The target was a bacterial UPF0033 domain-containing protein.

Target sequence: MNSTPVIPEADQSLDVCGLHCPMPLLKAKLALNAMRAGAVLHVCATDAGSWDDFAAYITLSPHQMLHREARTEQFHYWIRKGA

Starting minibinder sequence: GNNKEEEITLEDYLTVATTLIALAIKAYKNGDIEEVEKYIRRIVTVLAEFIKNILKKLLKKNQ

Predicted complex (target, then binder):
């Protein structure tokens, strides 16, 4: 009854709703480039392809996917900047 | 200091392209040809954006 996921606090937010590949990944990488290590980026996207795109990007990067959610028409990602 | 956080670099385009290539390879190994085609199209889009960016920089002499 208490399995509420802990959503991390974000230090920066990025809205890429309405954008299609490659723009969500490009904008997310640009935002992460500007952030300090350990800071958390929250990304909101509407492109369903972003789900696998972000997972693959983070797996290939020093960053960490802290949490992600699929809602009815939106996808949300919390990414911690790696070294 | 402020690095080029407001401008997309070659490294950014290559990183995104590499991600899409990895996804295309995974789709190919799964036999999902439609998924492979999807990722190839996305790779082409990334490369087109990169070329546009290079051309803007080469032509940006009076701005």
């Amino acid at each position: 009854m208490n399995s509420t996921p802990v959503i991390p606090e974000a230090d920066q937010s990025l809205d890429v709703c309405g954008l299609h590949c490659p723009m969500p990944l490009l904008k997310a990488k640009l935002a992460l480039n500007a952030m300090r290590a350990g800071a958390v980026l929250h990304v909101c996207a509407t492109d369903a392809g972003s789900w696998d795109d972000f997972a693959a990007y983070i797996t290939l990067s020093p960053h960490q996917m802290l949490h992600r959610e699929a809602r009815t028409e939106q996808f949300h990602y919390w990414i911690r900047k790696g070294a | 200091g402020n690095n080029k956080e407001e401008e997309i670099t070659l490294e950014d385009y290559l990183t995104v392209a590499t991600t899409l290539i990895a996804l295309a390879i995974k789709a190919y190994k799964n036999g999902d040809i439609e998924e492979v085609e999807k990722y190839i199209r996305r790779i082409v889009t990334v490369l087109a954006e990169f070329i546009k960016n290079i051309l803007k920089k080469l032509l940006k002499k009076n701005q």

All structures were predicted, and each effect came from comparing modelled interfaces rather than from measurement.

## Candidate 1: L23→F

Binder L23, in helix 1, lay against target D52, D53 and A56. Changing it to phenylalanine was expected to reduce affinity. The candidate could not be placed reliably on the target, so its contacts were unknown, but a rigid ring may have been too bulky here. The starting sequence remained the working design.

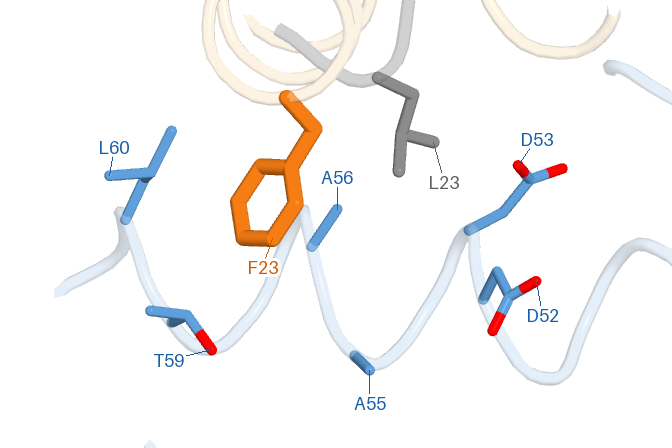
Binder edit L23→F near target D52, D53 and A56, with the old side chain gray, the new one orange and target residues blue. Each close-up shows one of several predicted models, with close polar atoms joined by dashes; the text follows the consensus of the predictions, so the two can differ.

## Candidate 2: T19→V

In helix 1, binder T19 touched target L25, A56 and Y57. Valine, which replaces its hydroxyl with a methyl group, made no clear difference in silico and was not adopted. V19 kept those neighbours and added target D53; the similar shapes probably fitted equally well.

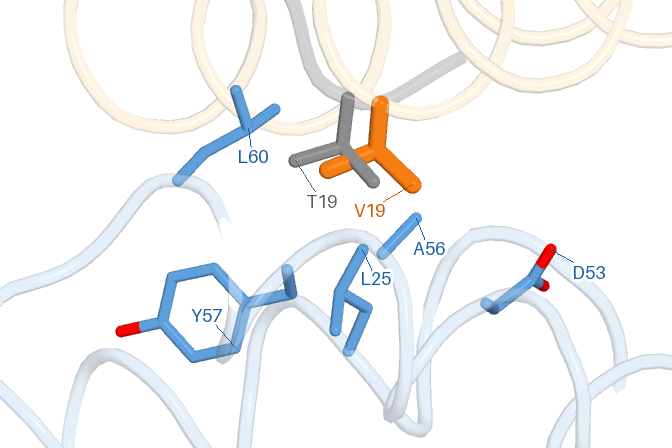
Binder edit T19→V beside target L25, D53, A56 and Y57.

## Candidate 3: I8→Y

Binder I8, in the loop before helix 1, only grazed target L26 and L30. Tyrosine there was expected to enhance affinity. Y8 rested against both leucines, suggesting that its broad ring covered a hydrophobic patch that isoleucine could hardly reach. The edit entered the working design.

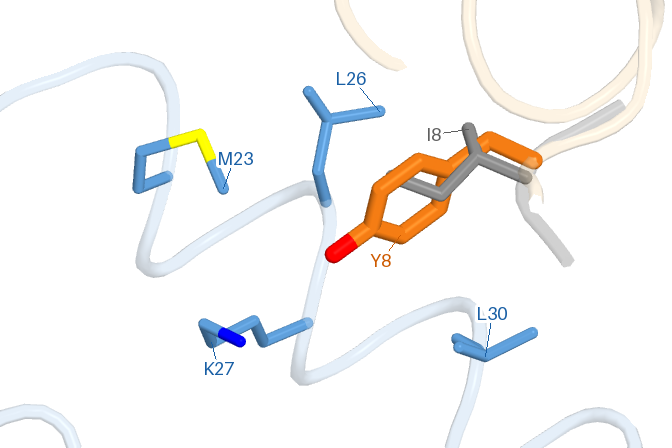
Binder edit I8→Y beside target M23, L26 and L30.

## Candidate 4: R42→K

Binder R42, in helix 2, contacted target C21 and was changed to lysine. The predicted effect was positive, and the edit was kept. K42 still touched C21 and formed a salt bridge with target D53, perhaps because the shorter side chain positioned its charge better.

Shifts elsewhere may have contributed. Binder Y8 reached target M23, binder E11 paired with target K29, and target P22 exchanged contact with binder T45 for E49.

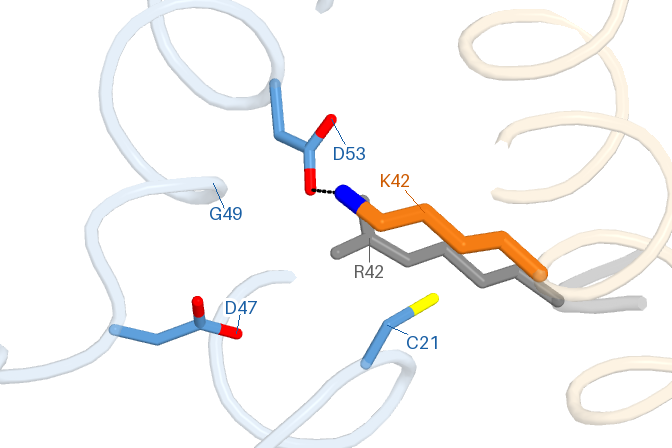
Binder edit R42→K near target C21 and D53.

## Candidate 5: T19→W and A22→V

Two helix 1 residues were enlarged: binder T19, now touching target A56 and Y57, and binder A22, which skimmed target L60. The candidate underperformed severely in silico. W19 contacted target L25, K29, Y57 and L60, and V22 met L60. However, binder E11 and D12 lost interactions with K29, and binder T15 left Y57. The large indole may have displaced these neighbours, though neither edit was tested alone.

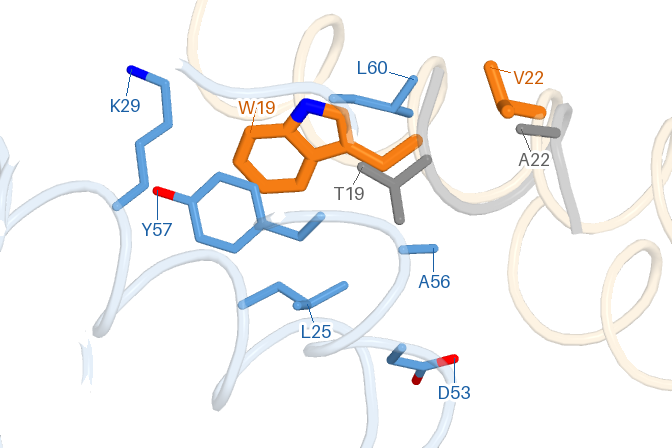
Binder edits T19→W and A22→V near target L25, K29, Y57 and L60.

## Candidate 6: T19→V

Valine again replaced binder T19 against target A56 and Y57, now with Y8 and K42 present. Predicted affinity was essentially unchanged, so threonine stayed. V19 preserved both contacts, and the salt bridge from binder E11 to target K29 disappeared at little apparent cost.

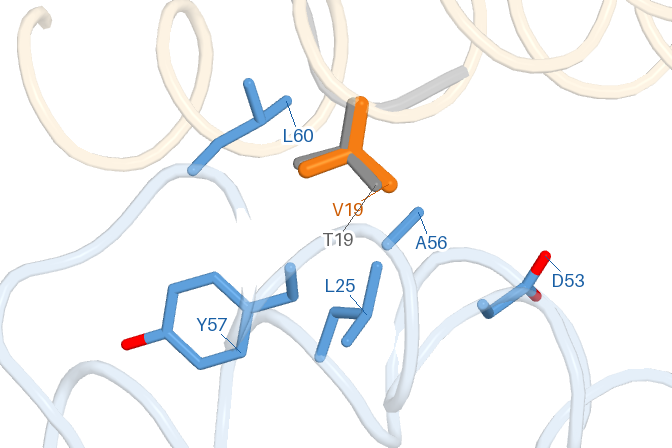
Binder edit T19→V facing target A56 and Y57.

## Candidate 7: K61→A

Binder K61, near the end of helix 2, had no lasting contact with the target. Trimming it to alanine was expected neither to help nor to hurt, and the edit was set aside. A61 was also away from the interface, which probably explained the indifference.

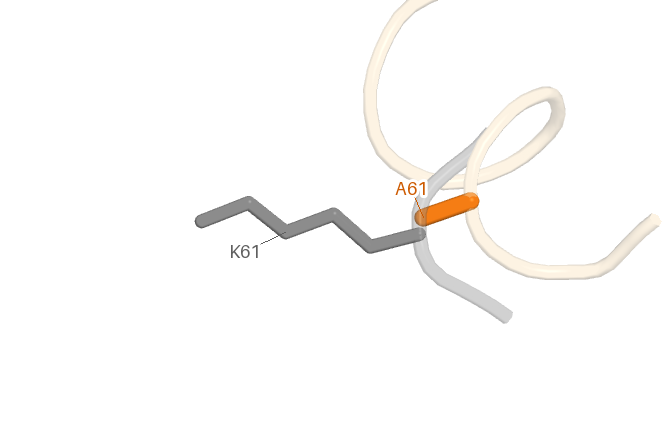
Binder edit K61→A, with no target residue close enough to show.

## Candidate 8: E7→V and Y8→M

In the binder loop, E7 brushed target L30, while Y8 covered target M23, L26 and L30. Replacing them with valine and methionine was expected to reduce affinity sharply. V7 remained peripheral, and M8 kept the leucines but lost M23. Among other shifts, binder E6 and E11 lost salt bridges to target K27 and K29, respectively, while binder D12 gained a hydrogen bond to target N33. Removing the ring was a plausible cause, but the edits were not separated.

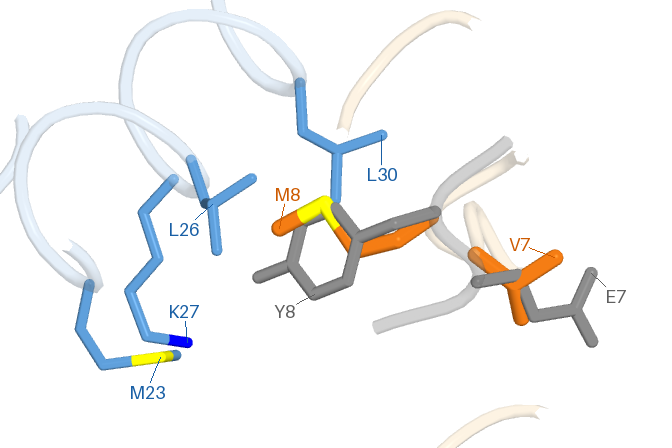
Binder edits E7→V and Y8→M near target M23, L26, K27 and L30.

## Candidate 9: E5→D

Binder E5, a loop residue just within reach of target L30, was shortened to aspartate. The predicted effect was neutral, and the working design stood. D5 was equally marginal and carried the same charge. Contacts from binder L20 to target C21 and binder L23 to target D52 lapsed without evident penalty.

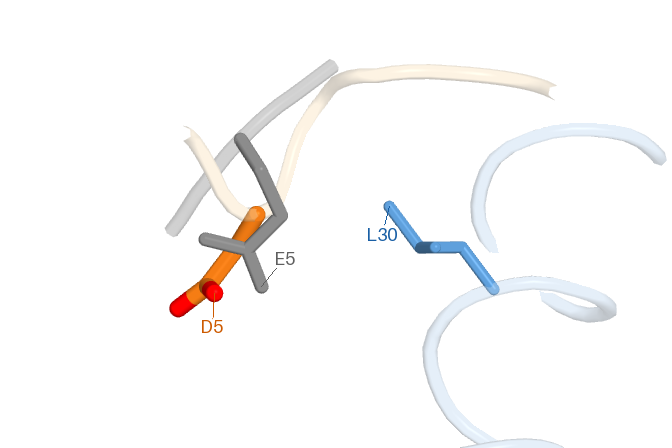
Binder edit E5→D near target L30.

## Candidate 10: E6→W and V16→K

Binder E6, in the loop, paired with target K27, and binder V16, in helix 1, sat against target L25 and L26. Introducing tryptophan and lysine, respectively, had a strongly negative predicted effect. No dependable arrangement of the complex emerged. Removing the acidic partner of K27 or forcing a charge against the leucines could each have been responsible.

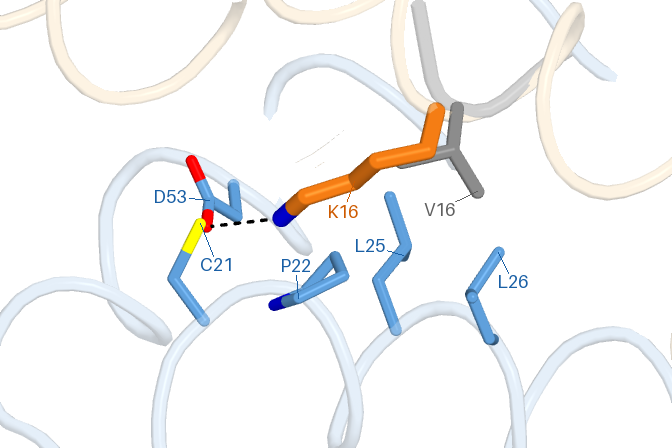
Binder edit V16→K near target L25 and L26.

## Candidate 11: E11→D and T19→V

In helix 1, binder E11 formed a salt bridge with target K29, and binder T19 touched target A56 and Y57. With aspartate and valine in their places, the candidate roughly matched the working design in silico and was not retained. Both new residues reproduced the old contacts, consistent with conserved charge at one site and shape at the other.

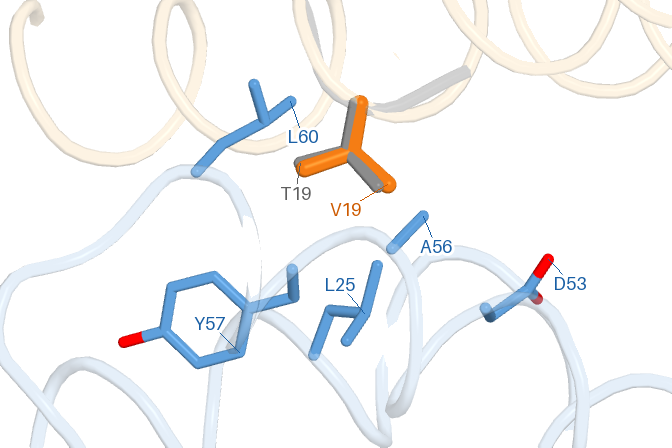
Binder edit T19→V next to target A56 and Y57.

## Candidate 12: T15→Q

Binder T15, in helix 1, lay against target K29 and Y57. Glutamine there was expected to hurt considerably. Q15 retained K29 but lost Y57, and binder E11, L20 and L23 also lost contacts. A long, flexible amide probably fitted this spot less well than compact, branched threonine.

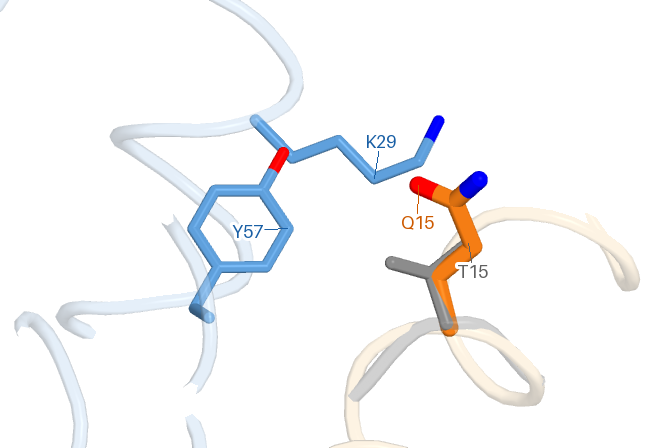
Binder edit T15→Q beside target K29 and Y57.

## Candidate 13: A17→G and T19→V

Binder A17, in helix 1, made no persistent target contact, whereas binder T19 touched target A56 and Y57. The candidate carrying glycine and valine outperformed the working design in silico, and both edits were carried forward.

G17 still had no steady partner and V19 kept the same neighbours, so contacts did not explain the gain. Since T19→V alone had been neutral, the difference pointed to G17, either independently or together with valine.

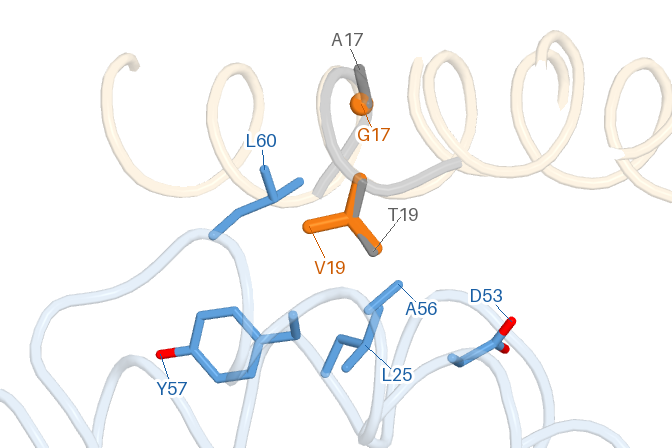
Binder edits A17→G and T19→V, with target A56 and Y57.

## Candidate 14: Y8→V

Binder Y8, spanning target M23, L26 and L30, was changed to valine. Affinity was expected to fall steeply. V8 reached only L30, and nearby binder E6 lost its hold on target K27 and L30. A regained hydrogen bond from binder D12 to target N33 did not compensate. As the comparison with isoleucine had suggested, a short branched side chain seemed unable to cover this patch.

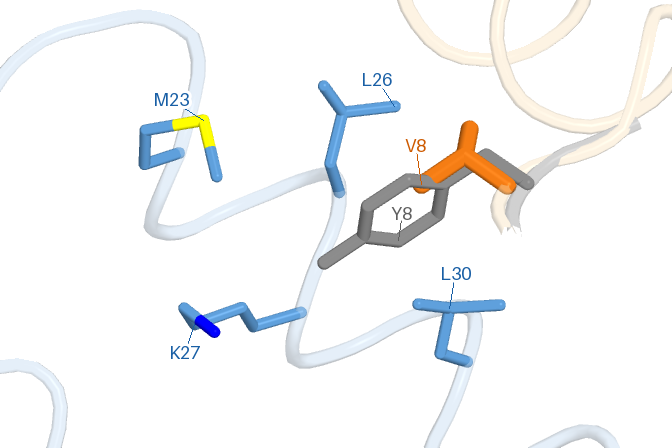
Binder edit Y8→V near target M23, L26, K27 and L30.

## Candidate 15: T15→Y

Tyrosine replaced binder T15 beside target K29 and Y57. The predicted effect was negative. Yet Y15 kept both contacts, touched target S61 and hydrogen-bonded to the backbone of target L60 and S61, while binder V19 gained L60. These additions did not explain the decline, although both this edit and T15→Q suggested a preference for a small residue.

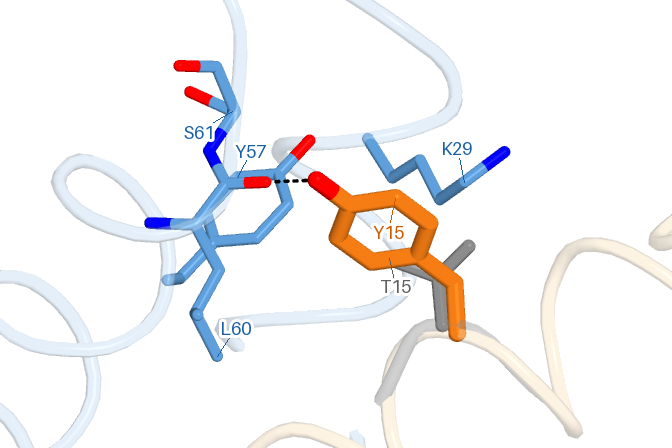
Binder edit T15→Y near target K29, Y57, L60 and S61.

## Candidate 16: D12→N

Binder D12, in helix 1, lay against target K29 and formed a salt bridge with it. The edit to asparagine was expected to reduce affinity greatly. N12 still touched K29, but the bridge was gone, and binder L20 left target C21. Because the shape hardly changed, and losing that L20 contact had been tolerated in candidate 9, the missing charge was the likely cause.

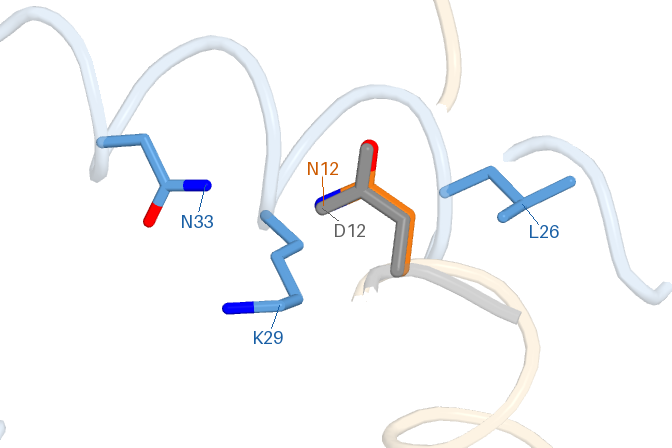
Binder edit D12→N near target K29 and N33.

## The resulting design

Candidate 13 was the best overall. It combined I8→Y, A17→G, T19→V and R42→K, and far outperformed the starting design in silico, with a confidently predicted interface.

Final sequence: GNNKEEEYTLEDYLTVGTVLIALAIKAYKNGDIEEVEKYIRKIVTVLAEFIKNILKKLLKKNQ

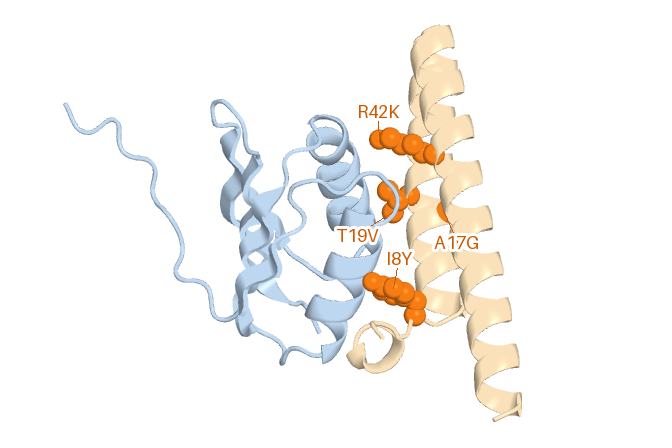
The final complex, with the target pale blue, the binder pale orange and side chains that differ from the start as orange spheres.

The predictions favored hydrophobic coverage bordered by complementary charges. Binder position 8 did best with an aromatic ring across target M23, L26 and L30. Along helix 1, binder Y13 and V16 covered target L26, with V16 also on L25, while binder L20 and V46 met target C21 and P22, respectively. Compact side chains suited the surface around target Y57: threonine at binder position 15, and threonine or valine at 19. Leucine was preferred to phenylalanine at binder position 23.

Among charged residues, the models favored binder D12 opposite target K29 and binder K42 opposite target D53. Binder E6 paired with target K27, though its contribution was never isolated. The predictions argued against neutralizing binder D12, shrinking Y8 or enlarging T15 and, less certainly, against bulk at position 19 or charge at position 16.